The target was a GNAT family acetyltransferase from Pseudovibrio.

Target sequence: MDIVEFAPEHMEHLLDIWLKASVQAHDFIPSSFWEGMLPAMQDTYLPAARTWVALDNGQPQGFVSLVEDNLAALFVSPDQQGKGIGRLLMSRAKAQSKRLQLTVYKENVSAYGFYLAQGFSVLNEQSDPHTGHPELLMEWVGD

Starting nanobody, numbered sequentially along the chain: DVQLQASGGGSVQAGGSLRLSCVASQNNVKFGVVGWYRQVPGSQRERVALILPISIIYAGSVEGRFTISRDNAKNSIYLQMNNLKPEDSAVYYCRALNSGDYWGQGTQVTVSS

Here is the predicted structure of the unmutated complex.
């Protein structure tokens, strides 16, 4: 498993991972919401971020994106979850900054539990202006 | 190329309000991330507020007093600043990101006690 910087040839696979993982993790939000975000993911969100990709034999399995010290995305292919890929991607993100912040939907219990296990703590609860669902603002501070 | 033009700065007494605006020069350019930063002479530029795809982040020193917003139809980014304090005095810069990284020229905010 290699962690590499994002390159244009990865885009199609990353969008597929992002869509499938987002739909799987967010059964409280219609899948059409995520499908509608695909153009923005490709054209603005991923281009605005620094992104690293987890490769297994050249095949993308997950990715992590940062905007400054904000962890804007961390996704693993649904069929590859539970294999430690998320921890590898998080370790790369922690190497980039002494502090990370993120938001996670409160109802995404699996992701929330993962971030707690990674040493994040809750700073605040807020409402997502796009969906109205509650979000948790979480922070990790390195040593 | 894209140019960001910031405005709305000025002088105000402590406790007052100002609204900053930032307009992008091209209508058909989209940004994934937008924000406001500020700088006091002799210091590093610090992040004030940032709009990410599904979240908004504020500096702790301005939380509850400042509100960032955007209007994509007008290619505009705003910062509503309420209950201003002398320590908020700075040049305020807007920023917008896609594959490029664009900064406004700055607008001065001066808060007197």
């Amino acid at each position: 498993m290699d962690i590499v910087e994002f390159a244009p040839e990865h885009m199609e696979h990353l969008l597929d991972i992002w869509l499938k993982a987002s739909v799987q993790a967010h059964d409280f939000i219609p899948s059409s919401f995520w499908e509608g975000m695909l153009p923005a993911m490709q054209d603005t969100y991923l281009p605005a971020a620094r992104t690293w990709v987890a490769l297994d034999n050249g095949q993308p399995q997950g990715f992590v994106s940062l905007v400054e010290d904000n962890l804007a995305a961390l996704f693993v292919s649904p069929d590859q979850q539970g294999k430690g890929i998320g921890r590898l991607l998080m370790s790369r993100a922690k190497a980039q900054s002494k502090r990370l912040q993120l938001t996670v939907y409160k109802e995404n219990v699996s992701a929330y539990g993962f971030y707690l296990a990674q040493g994040f703590s809750v700073l605040n609860e807020q409402s997502d202006p796009h969906t109205g669902h509650p979000e948790l603002l979480m922070e990790w501070v390195g040593d | 190329d894209v140019q960001l033009q910031a405005s709305g700065g000025g002088s105000v007494q402590a406790g007052g309000s100002l609204r900053l605006s930032c307009v992008a020069s091209q209508n058909n350019v989209k940004f994934g991330v937008v924000g406001w930063y500020r700088q006091v002479p002799g210091s590093q530029r610090e992040r004030v507020a940032l709009i990410l795809p599904i979240s908004i982040i504020y500096a702790g020193s301005v939380e509850g007093r400042f509100t960032i917003s955007r209007d994509n139809a007008k290619n505009s980014i705003y910062l509503q600043m309420n209950n201003l304090k002398p320590e908020d005095s700075a040049v305020y810069y807007c920023r917008a990101l896609n594959s490029g990284d664009y900064w406004g020229q700055g607008t001065q905010v001066t808060v007197s006690s």

All structures and effects described here came from computation, and none from experiment.

The first mutation was Leu50Asn, in the binder's CDR2, where leucine had only grazed the target's Val67, Glu68 and Asn70. The complex was predicted to be far looser than with the starting design, which remained the template. No reliable pose emerged, so the cause was uncertain, but a polar amide may have been a poor substitute for a hydrophobic side chain there.

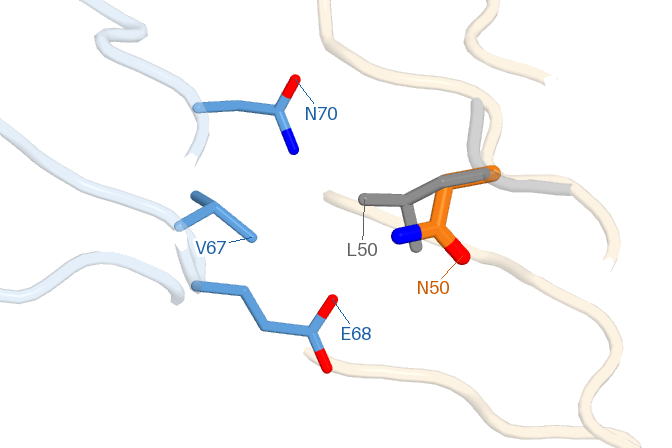
Leu50Asn laid onto the starting pose near the target's Val67, Glu68 and Asn70, with the old side chain gray, the new one orange and target residues blue. Dashes in these pictures mark polar contacts in a single prediction; only those that persist from model to model count as bonds in the text.

Val33Ala shortened a CDR1 side chain that rested against the target's Val67. The variant was expected to associate less readily than the template and was dropped. Alanine only brushed the target's Ala48 and Val67, and although the binder's Lys30 gained contact with the target's Thr44, that apparently did not replace the lost hydrophobic packing.

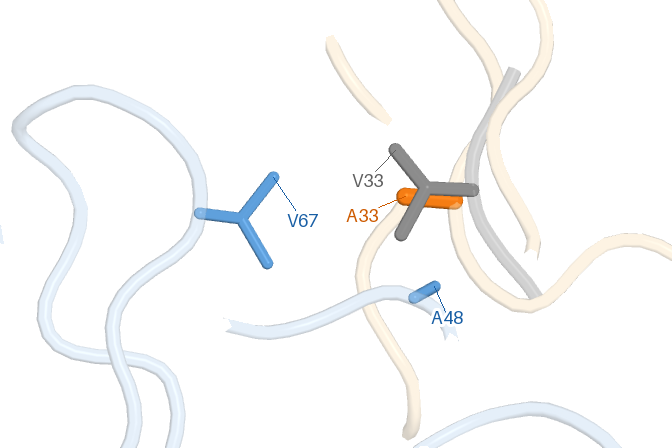
Val33Ala with the target's Ala48 and Val67.

Next door, Gly32Trp replaced a glycine that lay at the edge of the target's Thr44 and Tyr45. After this mutation, the binder was predicted to bind much more loosely, and it could not be placed with confidence. There may have been no room for an indole against that helix, or the loop may have needed glycine's flexibility.

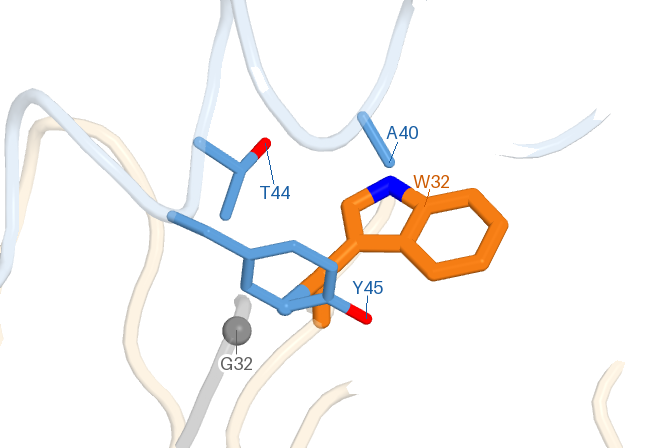
Gly32Trp with the target's Ala40, Thr44 and Tyr45.

Leu52Tyr/Pro53Ile/Ile56Leu/Asn98Arg changed three CDR2 residues and one in CDR3. Leu52 had packed against the target's Val67 and Asn70, and Pro53 against its Tyr45. Ile56 had skimmed the target's Gln126, while Asn98 shared a backbone hydrogen bond with its Ala48. Together, the mutations severely impaired predicted binding and were discarded. The pose was unreliable, and no single mutation could be blamed.

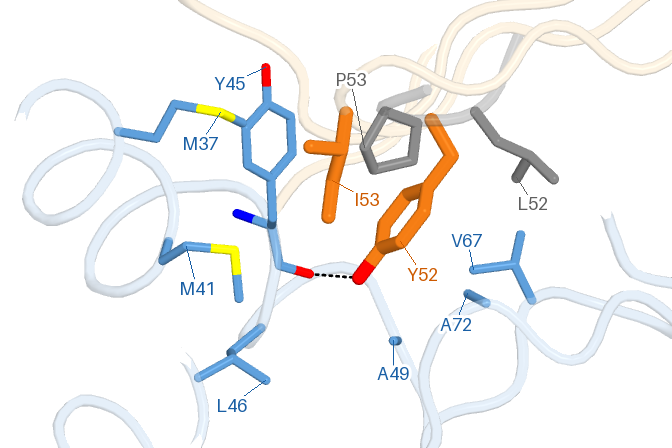
Leu52Tyr and Pro53Ile with target residues including Met41, Tyr45, Val67 and Ala72.

Leu50Tyr put an aromatic ring in place of the leucine that grazed the target's Val67, Glu68 and Asn70. Binding dropped in the model, so leucine stayed. Tyrosine also reached the target's Asp69, but all its contacts were slight, suggesting that the added bulk found nothing useful to pack against.

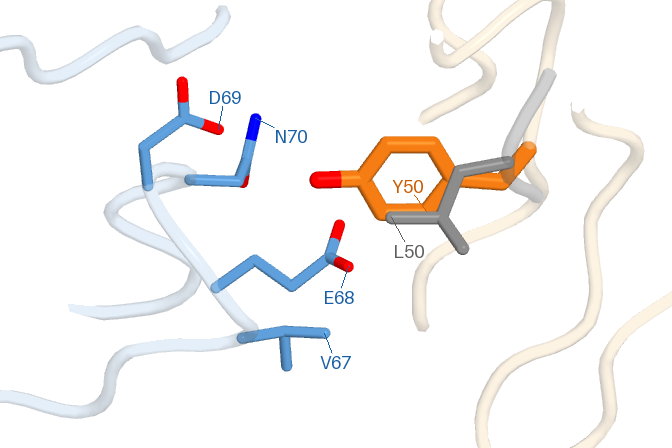
Leu50Tyr with the target's Val67, Glu68, Asp69 and Asn70.

Pro53Trp enlarged the CDR2 residue that sat against the target's Tyr45. The computed verdict was beneficial, and this variant became the template. Tryptophan packed against the target's Met41, Tyr45, Leu46, Ser65, Ala72 and Ala73 and hydrogen-bonded to the Tyr45 backbone. The binder's Leu52 also reached the target's Ala72. Filling this largely hydrophobic pocket between helix and sheet probably outweighed the loss of the bond from the binder's Asn98 to the target's Ala48.

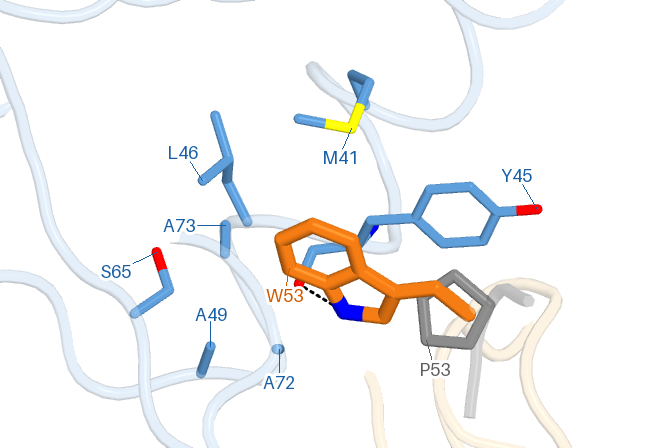
Pro53Trp with target residues including Met41, Tyr45, Leu46 and Ala72.

Ile57Thr altered a CDR2 residue that leaned on the target's Asn70 and Leu137. The resulting complex was predicted to be much looser, and the template was retained. Threonine made only glancing contact with the target's Asn70, Thr103 and Leu137, and the binder's Tyr37 stopped packing against the target's Glu68. The smaller, more polar side chain probably covered too little of the sheet.

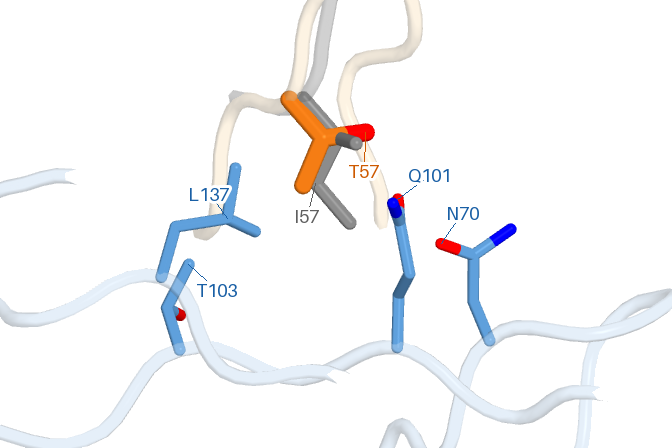
Ile57Thr with the target's Asn70, Gln101, Thr103 and Leu137.

Phe31Pro/Trp53Ile/Ser55Thr/Asn98Phe spanned all three CDRs. Trp53 had filled the pocket by the target's Tyr45, and Ser55 had hydrogen-bonded to its Thr103. Phe31 had lightly touched the target's Thr44, and Asn98 its Pro47 and Ala48. This variant was expected to associate far less readily and was set aside. It gave no dependable pose. Removing the tryptophan was a plausible cause, but the other mutations could have contributed.

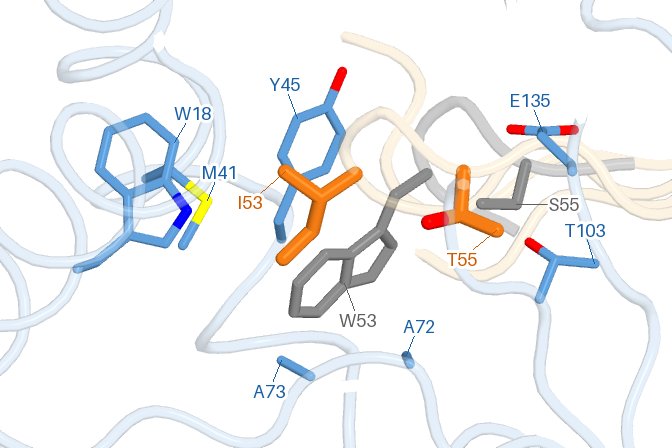
Trp53Ile and Ser55Thr with target residues including Met41, Tyr45, Ala72 and Thr103.

Leu52Phe replaced the leucine lying across the target's Val67, Asn70 and Ala72. The binder was then predicted to bind more tightly, and the mutation joined the template. Phenylalanine kept the same partners, while the binder's Trp53 gained the target's Ala49 and its Ile57 gained the target's Gln101. The broader ring may have seated the whole loop more snugly.

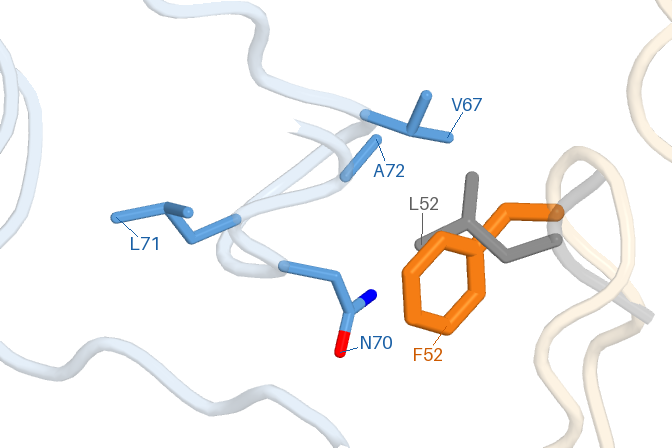
Leu52Phe with the target's Val67, Asn70, Leu71 and Ala72.

Trp53Phe shrank the ring that occupied the pocket and bonded to the backbone of the target's Tyr45. It had no appreciable effect on predicted binding, and tryptophan was kept. Phenylalanine lost the hydrogen bond and the target's Leu46, Ser65 and Ala73, but held its Met41, Tyr45, Ala49 and Ala72, and the binder's Ile54 picked up that same Tyr45. An aromatic ring in the pocket's core seemed to be enough.

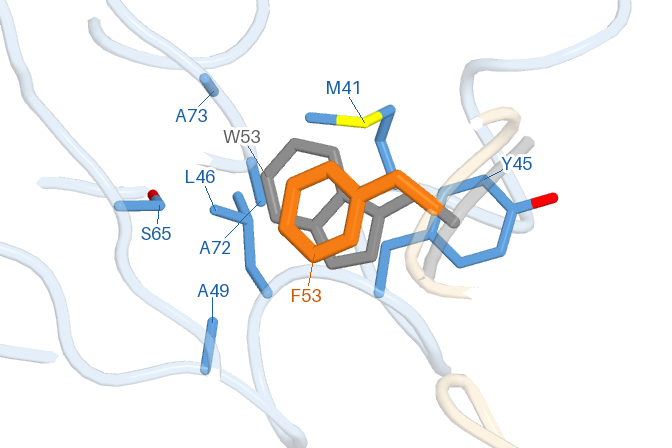
Trp53Phe with target residues including Met41, Tyr45, Ala49 and Ala72.

Leu50Ile swapped in an isomer of the leucine on the fringe of the target's Val67, Glu68 and Asn70. Modelled binding rose, and the mutation was carried forward. Isoleucine's own contacts were just as slight, but the binder's Arg47 gained a hydrogen bond to the target's Asn70, and its Ile57 now packed against the target's Leu102 and Thr103. Given the asparagine and tyrosine results, a compact hydrophobic residue here probably helped by positioning its neighbours.

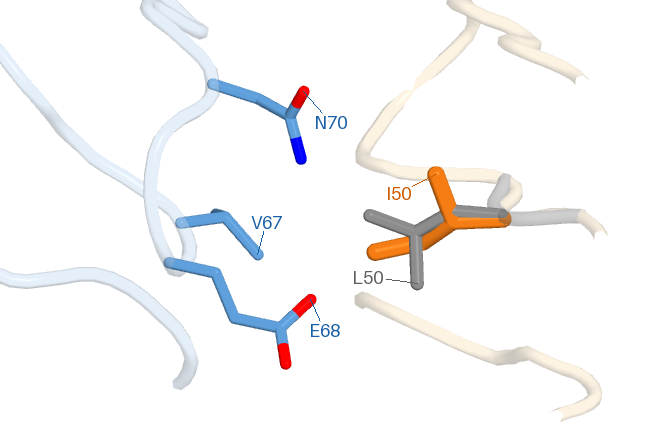
Leu50Ile with the target's Val67, Glu68 and Asn70.

Ile57Met replaced the isoleucine that by then covered the target's Gln101, Leu102, Thr103 and Leu137. The computed verdict was detrimental, so isoleucine stayed. Methionine lost the target's Thr103, and the bond from the binder's Arg47 to the target's Asn70 disappeared. Taken with the threonine result, this suggested that both isoleucine's branched shape and its hydrophobic bulk mattered.

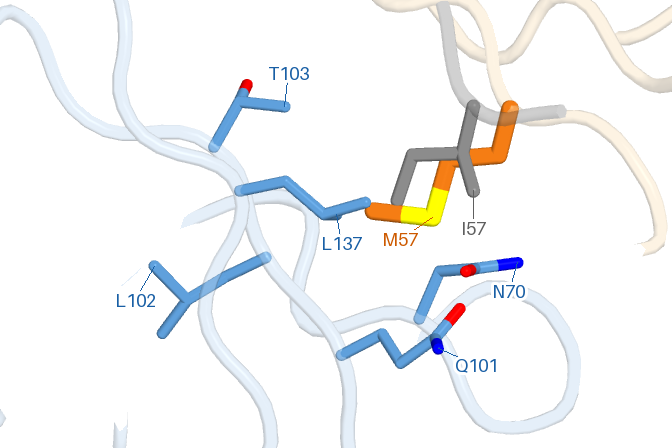
Ile57Met with the target's Asn70, Gln101, Leu102, Thr103 and Leu137.

Lys30Arg exchanged basic residues in CDR1, where lysine rested on the target's Thr44. The complex was predicted to be about as tight as with the template, which was left unchanged. Arginine made only faint contact with that threonine, so this packing probably contributed little.

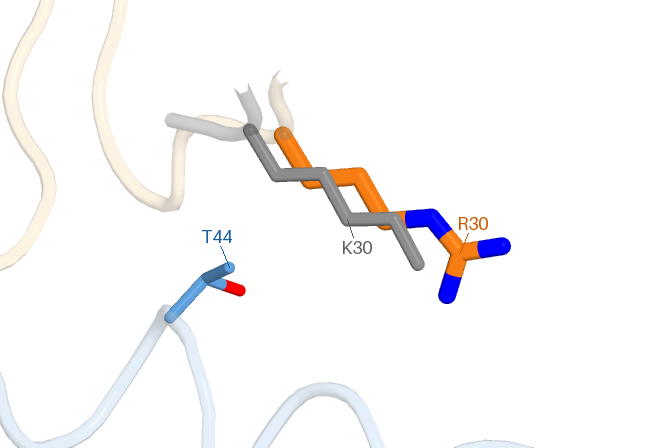
Lys30Arg with the target's Thr44.

Ile54Trp/Ile57Asn/Leu97Trp/Ser99Trp altered CDR2 and CDR3. Ile54 had packed against the target's Phe33, Met37 and His130, and Ile57 against the sheet around its Leu137. Leu97 and Ser99 had just brushed the target's Ala48 and Pro47, respectively. The variant was expected to associate much less readily and was not adopted.

New contacts did form: Trp54 reached the target's Trp18, Met41 and Tyr45, Asn57 hydrogen-bonded to its Asn70 and Gln101, Trp97 bonded to its Ala48 backbone, and Trp99 packed against its Pro47. However, the binder's Arg47, Ser55 and Ile56 lost their hydrogen bonds to the target's Asn70, Thr103 and Gln126, respectively. Those losses and the missing Ile57 packing may have outweighed the gains, though the mutations' effects could not be separated.

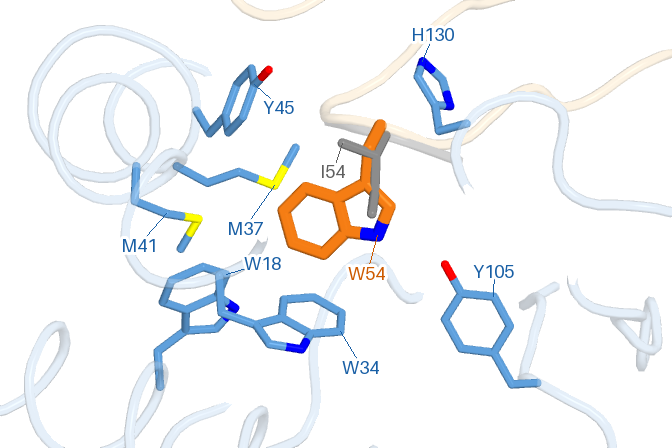
Ile54Trp with target residues including Trp18, Met37, Met41, Tyr45 and His130.

Ile56Val/Arg95Lys/Leu97Arg/Asn98Thr also involved CDR2 and CDR3. Ile56 had hydrogen-bonded through its backbone to the target's Gln126, and Arg95 had formed a salt bridge with its Glu68. Leu97 had grazed the target's Ala48, and Asn98 its Pro47 and Ala48. After these mutations, the binder was predicted to bind more tightly, and it became the template.

Val56 and Lys95 preserved the existing interactions, and Thr98 remained peripheral. Arg97 packed against the target's Ala48 and hydrogen-bonded to its backbone, while the binder's Ile54 gained the target's Tyr45. Adding contacts without sacrificing established ones probably helped, but no mutation could be credited alone.

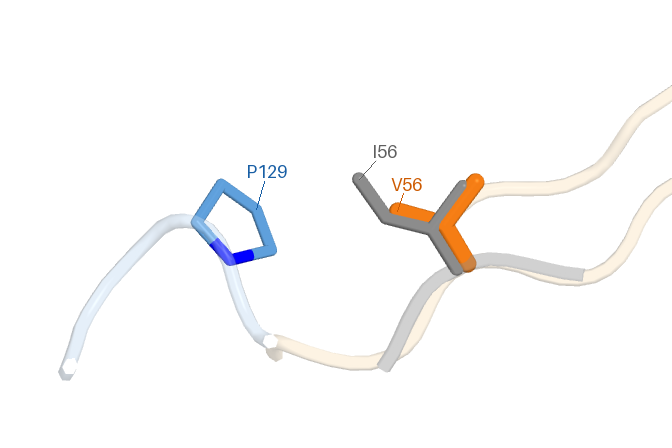
Ile56Val with the target's Pro129.

That variant was the best overall, with a confidently modelled interface and far better predicted binding than the starting design. It carried Leu50Ile/Leu52Phe/Pro53Trp/Ile56Val/Arg95Lys/Leu97Arg/Asn98Thr.

Final sequence: DVQLQASGGGSVQAGGSLRLSCVASQNNVKFGVVGWYRQVPGSQRERVAIIFWISVIYAGSVEGRFTISRDNAKNSIYLQMNNLKPEDSAVYYCKARTSGDYWGQGTQVTVSS

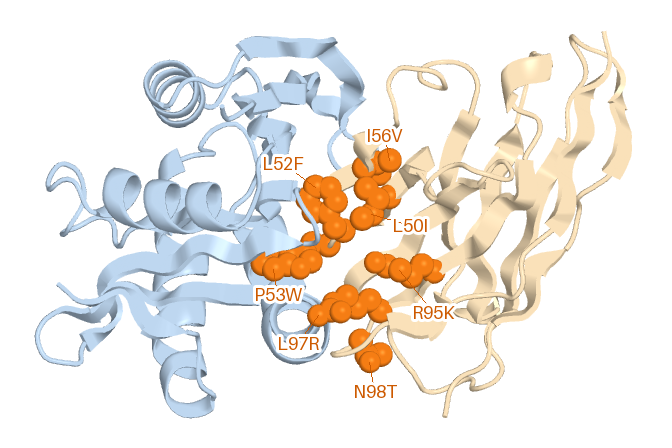
The whole final complex, with the target pale blue, the binder pale orange and side chains that differ from the start as orange spheres.

Against this target, the predictions favored a hydrophobic CDR2: tryptophan or phenylalanine at binder position 53 for the pocket by the target's Met41, Tyr45 and Ala72, phenylalanine at 52 over its Val67, and isoleucine at 57 on the sheet around its Leu137. The binder's Ile50 and Val33 appeared to support this core, with Ile54 covering the target's Phe33 and Met37.

Polar contacts surrounded the core in the best model. The target's acidic Glu68 and Asp69 paired with the binder's Arg47, and Glu68 also engaged the binder's Tyr37 and Lys95. The binder's Ser55, Val56 backbone, Glu63 and Arg97 hydrogen-bonded to the target's Thr103, Gln126, Asn124 and Ala48, respectively.

The predictions argued against tryptophan at binder position 32, alanine at 33, asparagine or tyrosine at 50, and threonine or methionine at 57. They also disfavored a variant that bought new bulky contacts at the cost of established hydrogen bonds.